Fitting a minibinder to the phosphatase NudJ

A binder for this site on NudJ, a phosphatase from Aeromonadales, faces mixed chemistry. Acidic loops lie alongside basic side chains and aromatic rings, so the binder has to cover nonpolar surface without stripping water from charges it cannot pair. All structures and effects on binding described here are computed rather than measured.

The target sequence is: MFRRKIKMSERFKPFATVALIIEHEGRFLMVEEKNEFGATVFGMPSGHIDAKEGIIEAALREGYEETGCEIELTALTGIYDYVKDYETIFRFCFAAKLKQVPETFKPHDPDGEILAVRFYSKEEIFNQKEAWRTRLVGLCMNDYLNHQAFPLSIIEKVVP

The starting design, an 89-residue minibinder with three helices, is: MTDDELFIAMLQYQGYEIREVRQMVRGAGNPPDFVEGHHQLKRMHYRVMYLHERYEKTGDLALVEEGKRVFEEFMRRAEELMARIRAAQ

Predicted complex (target, then binder):
Amino acid sequence: MFRRKIKMSERFKPFATVALIIEHEGRFLMVEEKNEFGATVFGMPSGHIDAKEGIIEAALREGYEETGCEIELTALTGIYDYVKDYETIFRFCFAAKLKQVPETFKPHDPDGEILAVRFYSKEEIFNQKEAWRTRLVGLCMNDYLNHQAFPLSIIEKVVP
Amino acid sequence: MTDDELFIAMLQYQGYEIREVRQMVRGAGNPPDFVEGHHQLKRMHYRVMYLHERYEKTGDLALVEEGKRVFEEFMRRAEELMARIRAAQ
């Protein structure tokens, strides 16, 4: 039966992801891409945690990959459960700053999915809710704008 | 197993395979043909997501049959791509 090819015996594994709120001069860095329906959407630089890396390492790597820039993390702004019927995603959102602001963003995007990287005003973000990649854009931005911040030290990489 | 449960199982399988393939492609240094193969798998995953959403809305059994066809092609392409990556190591 068709079902024999599905690995139904494996334990369910949630995915872990990171996202970055990068504010510069009152504007916020956003990544534009196509969603699963072919529409252009935007959201914070973000992505999955890879094998053999921790949460902080993933945030620094995704920041570089999606912006082409080195970043400095300044705070953990929130942890969010995004639960769907077929997957669970844990999102660790960080406040960050660019170490240098380039004239043009040139992502180091090995997946080749980024259409554009640019600064948005707060008004641009909240006036275009239909173009949010997910509702996490608004949730993460609102928590940040309400000054939610936790020290990075609550995240400890434990070495075996 | 209901048809909805079948869609969910297919989507979970695709999610795990796409993550494994991504790690294998990165481990191989992101060759352009492997990166493109990974993209094709993601598009097939998006297609099954779309068919599932439409099935939940309409109950149209033709969407279940198309979902199964896309999923079987996904499995063939994923298996072929992973074999090619392993052979390149």

Each variant is made from the best design so far, called the working design, and compared with it. Substitutions are always in the binder.

With M1L, the complex is predicted to form about as readily as before. Met1, at the binder's tip, only grazes the target's Met8, and leucine finds no lasting partner, so little is at stake. The starting design stays.

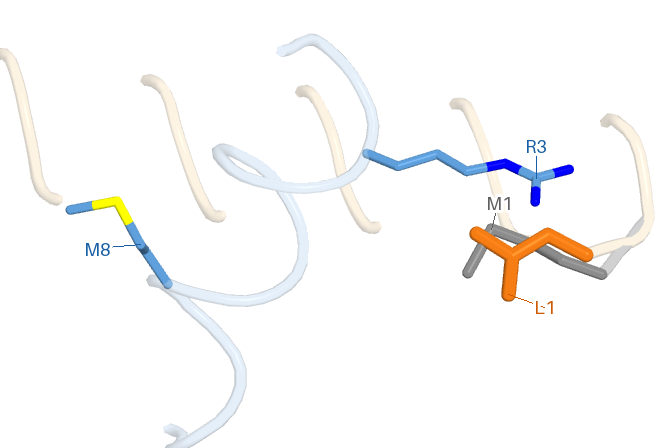
M1L near the target's Arg3 and Met8, with the old side chain in gray, the new one in orange and target residues in blue. Only one of the repeated predictions is pictured each time, with dashes for its possible hydrogen bonds; the text counts only contacts that most of the models share.

The M75A variant is predicted to bind about as well, and is set aside. Met75 in helix 3 rests against the target's Lys5, a contact alanine loses. Meanwhile, binder Tyr13 gains a hydrogen bond to that lysine and binder Arg26 a salt bridge to target Asp111, which may compensate.

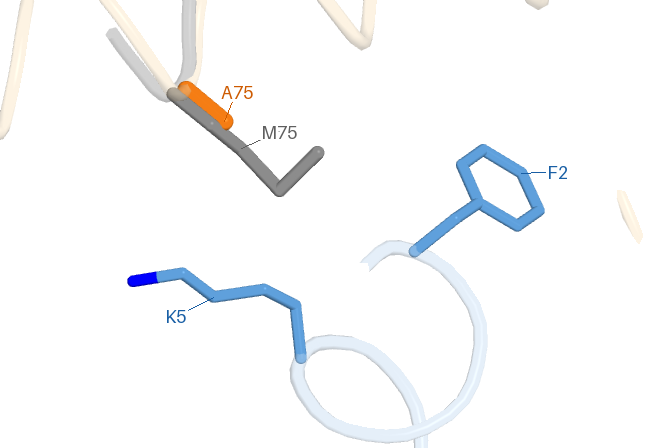
M75A with the target's Phe2 and Lys5.

Together, T2S and V35R leave modelled association about level, and neither is kept. Loop position 2 has no stable target contact with either side chain. In helix 2, Val35 skims the target's Pro110 and Asp111, while arginine lies against Asp111 without forming a salt bridge. Opposite charges can be neighbors without pairing.

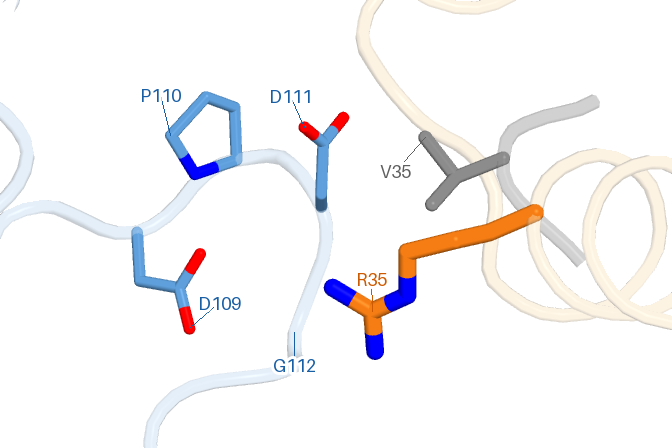
V35R beside the target loop from Asp109 to Gly112.

If the binder takes L11Y and M75E, the complex is expected to form far less readily, so both are dropped. Leu11 in helix 1 normally touches the target's Tyr86, and binder Met75 its Lys5, but this variant cannot be placed reliably on the target. Tyrosine might be too bulky, though there are no dependable contacts to show it, and neither substitution can be blamed alone.

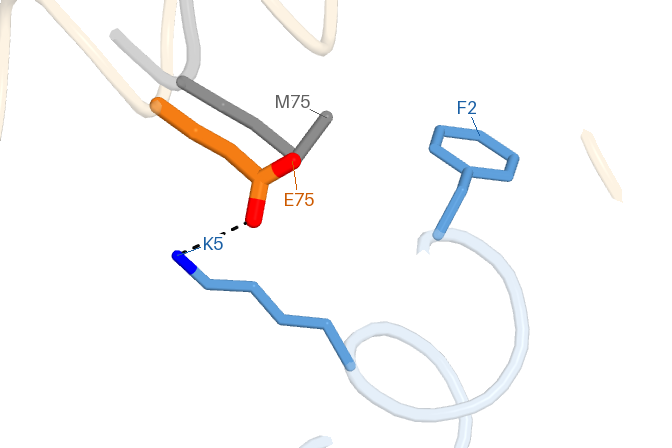
M75E with the target's Phe2 and Lys5.

The K42A variant is predicted to bind worse. Lys42 in helix 2 forms a salt bridge with the target's Glu113, whereas alanine merely touches its Glu36. Binder Arg22 also loses its bridge to target Asp50, though it escapes the like charge of target Arg61. The lost charge pairs probably explain the decline, and Lys42 stays.

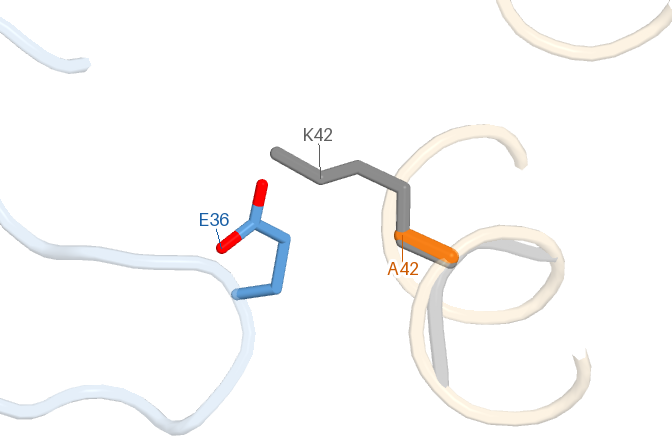
K42A near the target's Glu36, with the old binder laid onto the new pose.

With R19F, the binder is modelled to associate more readily, and this becomes the working design. Arg19 in helix 1 lies against the target's Phe15 and His48 and pairs with its Asp50. Phenylalanine gives up the salt bridge but keeps both ring contacts, and binder Gln23 gains contact with target Ala51. A flat, nonpolar ring plausibly suits this aromatic patch better, being easier to take out of water than a charge.

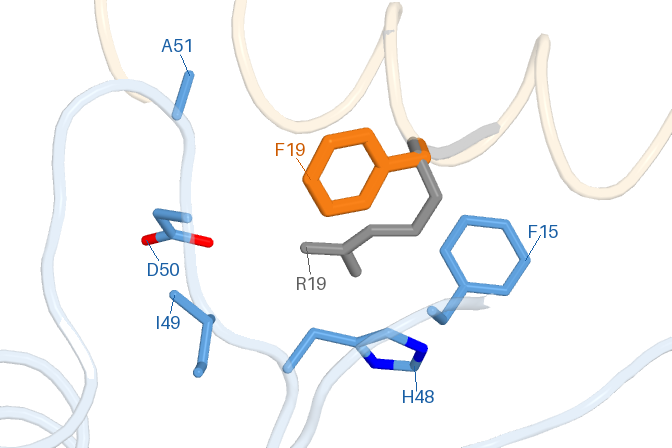
R19F among the target's Phe15, His48, Ile49, Asp50 and Ala51.

Adding R22S is predicted to make the complex form less readily. Arg22 in helix 1 bridges to the target's Asp50, Glu62 and Asp111, and the short, neutral serine reaches none of them. That acidic cluster apparently outweighs any repulsion from the target's nearby Arg61, so the binder keeps its arginine.

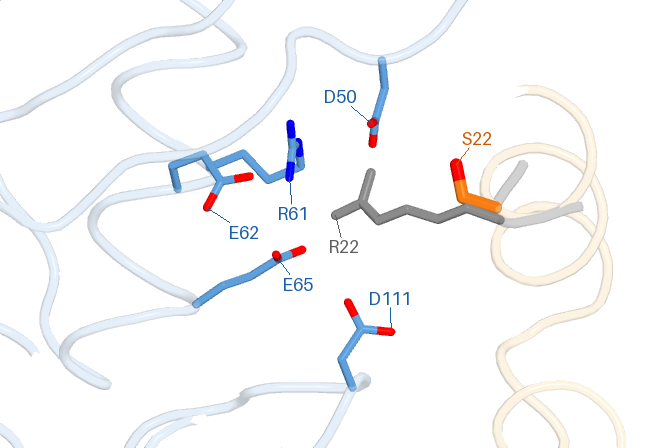
R22S with the target's Asp50, Arg61, Glu62, Glu65 and Asp111.

The variant carrying H45R and E53D, both in helix 2, is expected to bind about as well. His45 has no regular partner, while arginine meets the target's Tyr86 and pairs with its Glu87. Asp53 settles against target Phe37, which glutamate only brushes. The added contacts do not explain the flat result, and the pair is left behind.

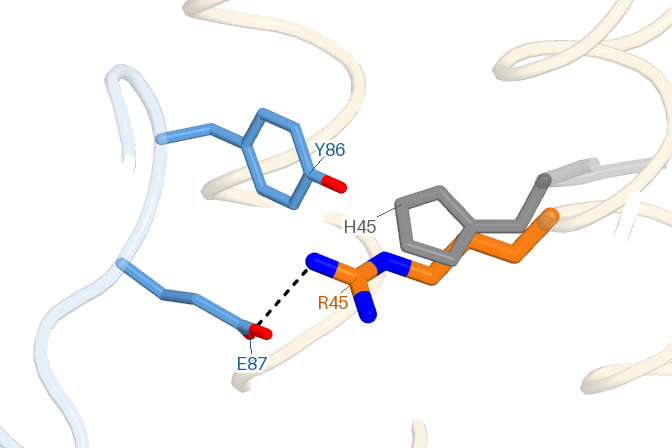
H45R beside the target's Tyr86 and Glu87.

N30S gives a binder predicted to associate more readily, and it joins the working design. Asn30, in the loop after helix 1, leans on the target's Pro110. Serine keeps that contact and adds a hydrogen bond to the proline's backbone. Binder Arg22, Arg26 and His39 also gain contacts along the same target loop, although Arg22 loses its bridge to target Glu62. The smaller side chain may let the surfaces fit more closely.

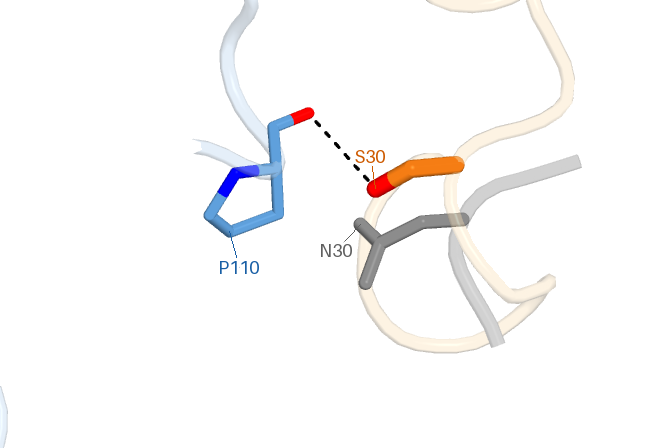
N30S with the target's Pro110.

If the binder undergoes L11W, the complex is expected to form less readily. Tryptophan keeps leucine's contact with the target's Tyr86 and reaches its Glu87, while binder Gln12 and His52 gain hydrogen bonds to that tyrosine. However, binder Ile8 loses target Asp85, and binder Met75 loses target Lys5. The large ring may shift the fit, a reading consistent with the earlier variant containing L11Y. Leu11 stays.

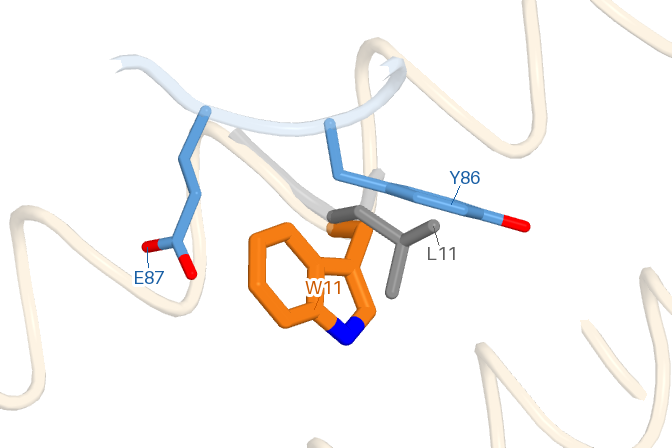
L11W beside the target's Tyr86 and Glu87.

The Y46H variant has about the same predicted binding and is not kept. At this helix 2 position, both tyrosine and histidine lie against the target's Glu36, suggesting that either ring can serve.

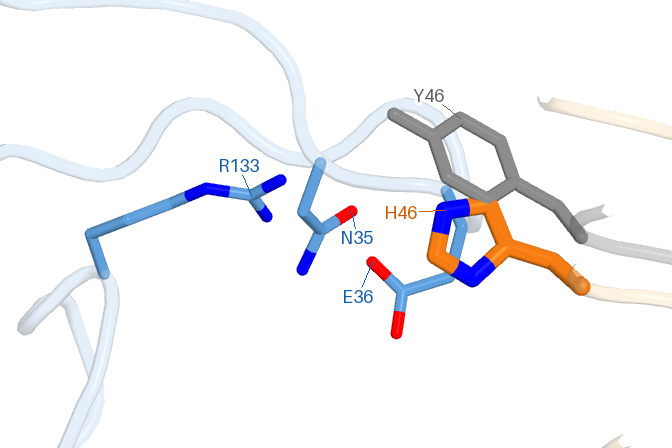
Y46H with the target's Asn35, Glu36 and Arg133.

With Y13K and E56R together, modelled association improves, and both enter the working design. In helix 1, Tyr13 by now hardly reaches the target's Lys5, whereas lysine forms a salt bridge with its Glu10. In helix 2, Glu56 sits near the like charge of target Asp85, and arginine turns that repulsion into a salt bridge. Binder Met10 also gains contact with target Ile6. Better charge matching is the likely cause, but each substitution's share is unknown.

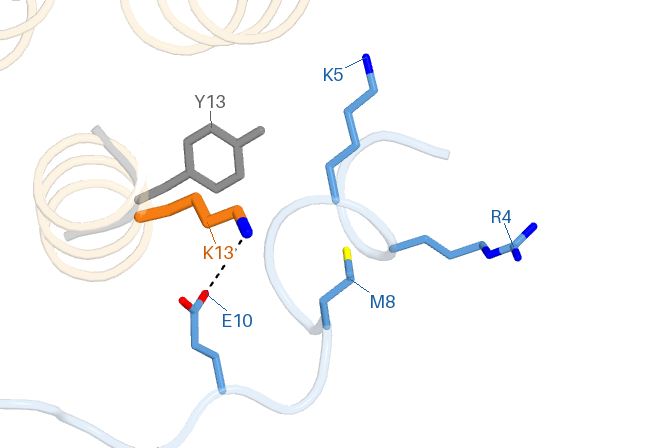
Y13K among the target's Arg4, Lys5, Met8 and Glu10.

After Q12R, the complex is predicted to form about as readily. Gln12 in helix 1 touches the target's Phe12 and Tyr86, while arginine holds only Phe12 and finds no salt bridge. The extra charge seems to bring little, and glutamine remains.

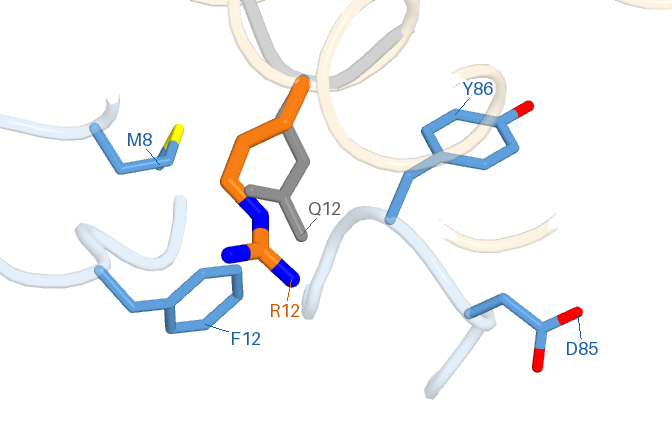
Q12R with the target's Met8, Phe12, Asp85 and Tyr86.

The Y46T variant is expected to bind about as well, so Tyr46 stays. Threonine preserves the contact with the target's Glu36 and adds one with its Phe37. Taken with Y46H, this suggests that the position does not need a ring at all.

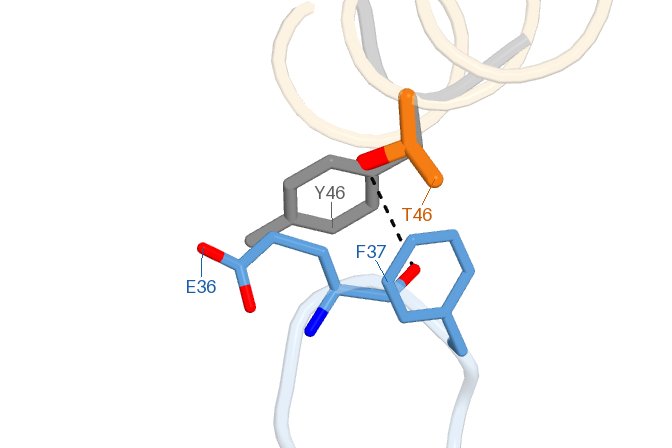
Y46T beside the target's Glu36 and Phe37.

K68E leaves computed association about level and is set aside. Lys68 in helix 3 rests on the target's Phe2, but glutamate makes no lasting contact, and binder Leu6, Met10 and Phe71 lose that ring too. Despite its many neighbors, this target residue appears to contribute little.

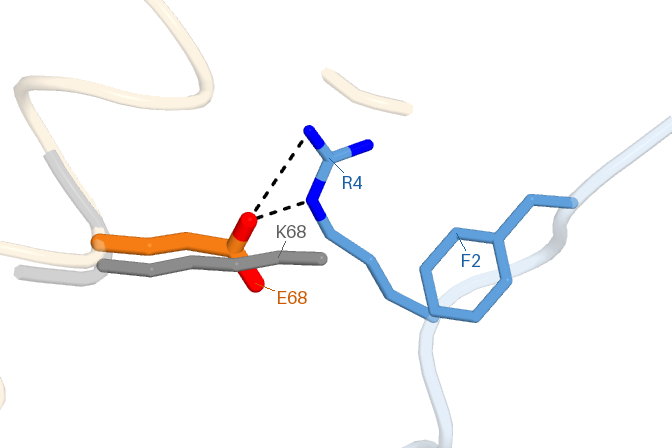
K68E with the target's Phe2 and Arg4.

With M10H, the complex is modelled to form about as readily, and Met10 remains. This helix 1 methionine covers the target's Phe2 and Ile6, while the more polar histidine holds neither. Binder Leu6 also loses both, again suggesting that contacts with the target's N-terminal helix are forgiving.

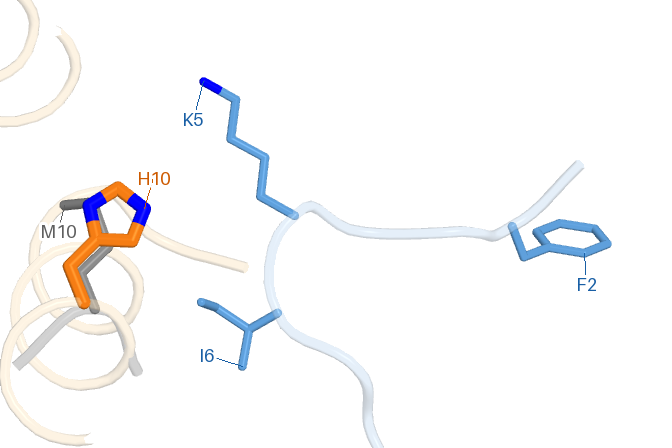
M10H near the target's Phe2, Lys5 and Ile6.

The L6F variant is predicted to bind about as well and is not carried forward. Leu6 in helix 1 touches the target's Phe2 and Ile6, and phenylalanine retains only Ile6. The bridge from binder Lys13 to target Glu10 also disappears, hinting that it is dispensable in this setting.

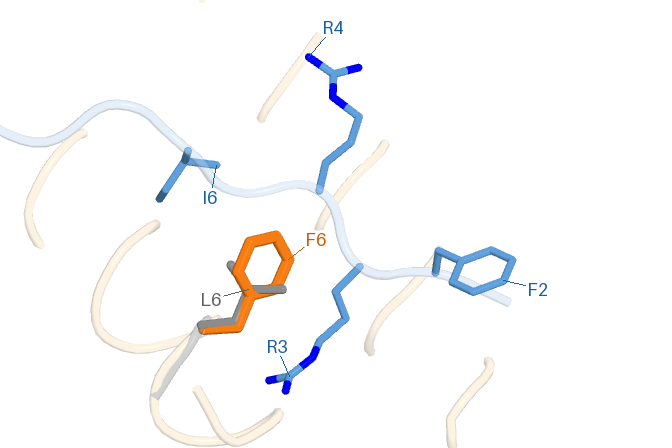
L6F with the target's Phe2, Arg3, Arg4 and Ile6.

The best design overall carries Y13K, R19F, N30S and E56R. It is predicted to bind far better than the start, with a confidently modelled interface.

Its sequence is: MTDDELFIAMLQKQGYEIFEVRQMVRGAGSPPDFVEGHHQLKRMHYRVMYLHERYRKTGDLALVEEGKRVFEEFMRRAEELMARIRAAQ

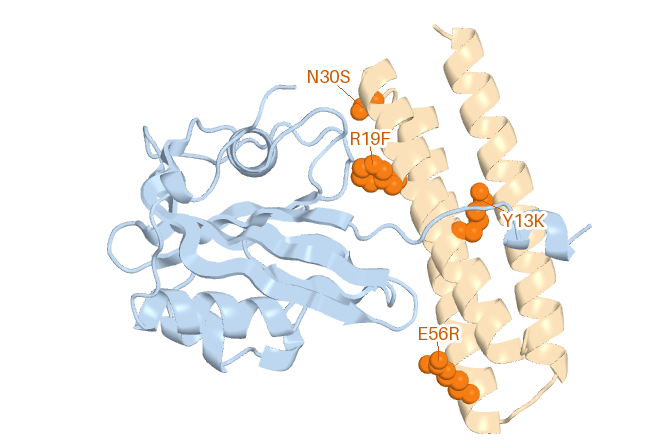
The final complex, with the target in pale blue, the binder in pale orange and the side chains that differ from the start as orange spheres.

The predictions favor a binder that matches this site patch by patch. The target's acids call for positive side chains placed to form salt bridges: binder Arg22 at Asp50 and Asp111, and binder Lys42 at Glu113. Binder Lys13 and Arg56, facing target Glu10 and Asp85, are favored as a pair. The target's rings call for nonpolar partners of suitable size, with phenylalanine at binder position 19 against Phe15 and His48, and leucine at position 11 against Tyr86. Position 30 suits a small hydrogen-bond donor that reaches the backbone of target Pro110. Binder Tyr16, Gln23, Arg26 and His39 supply further polar contacts, though no variant tests their importance.

Binder position 46 and the positions facing the target's Phe2 appear tolerant, and extra contacts alone do not ensure better predicted binding. What the predictions advise against is replacing Arg22 or Lys42 with a short, neutral side chain, or putting a bulky aromatic ring at position 11.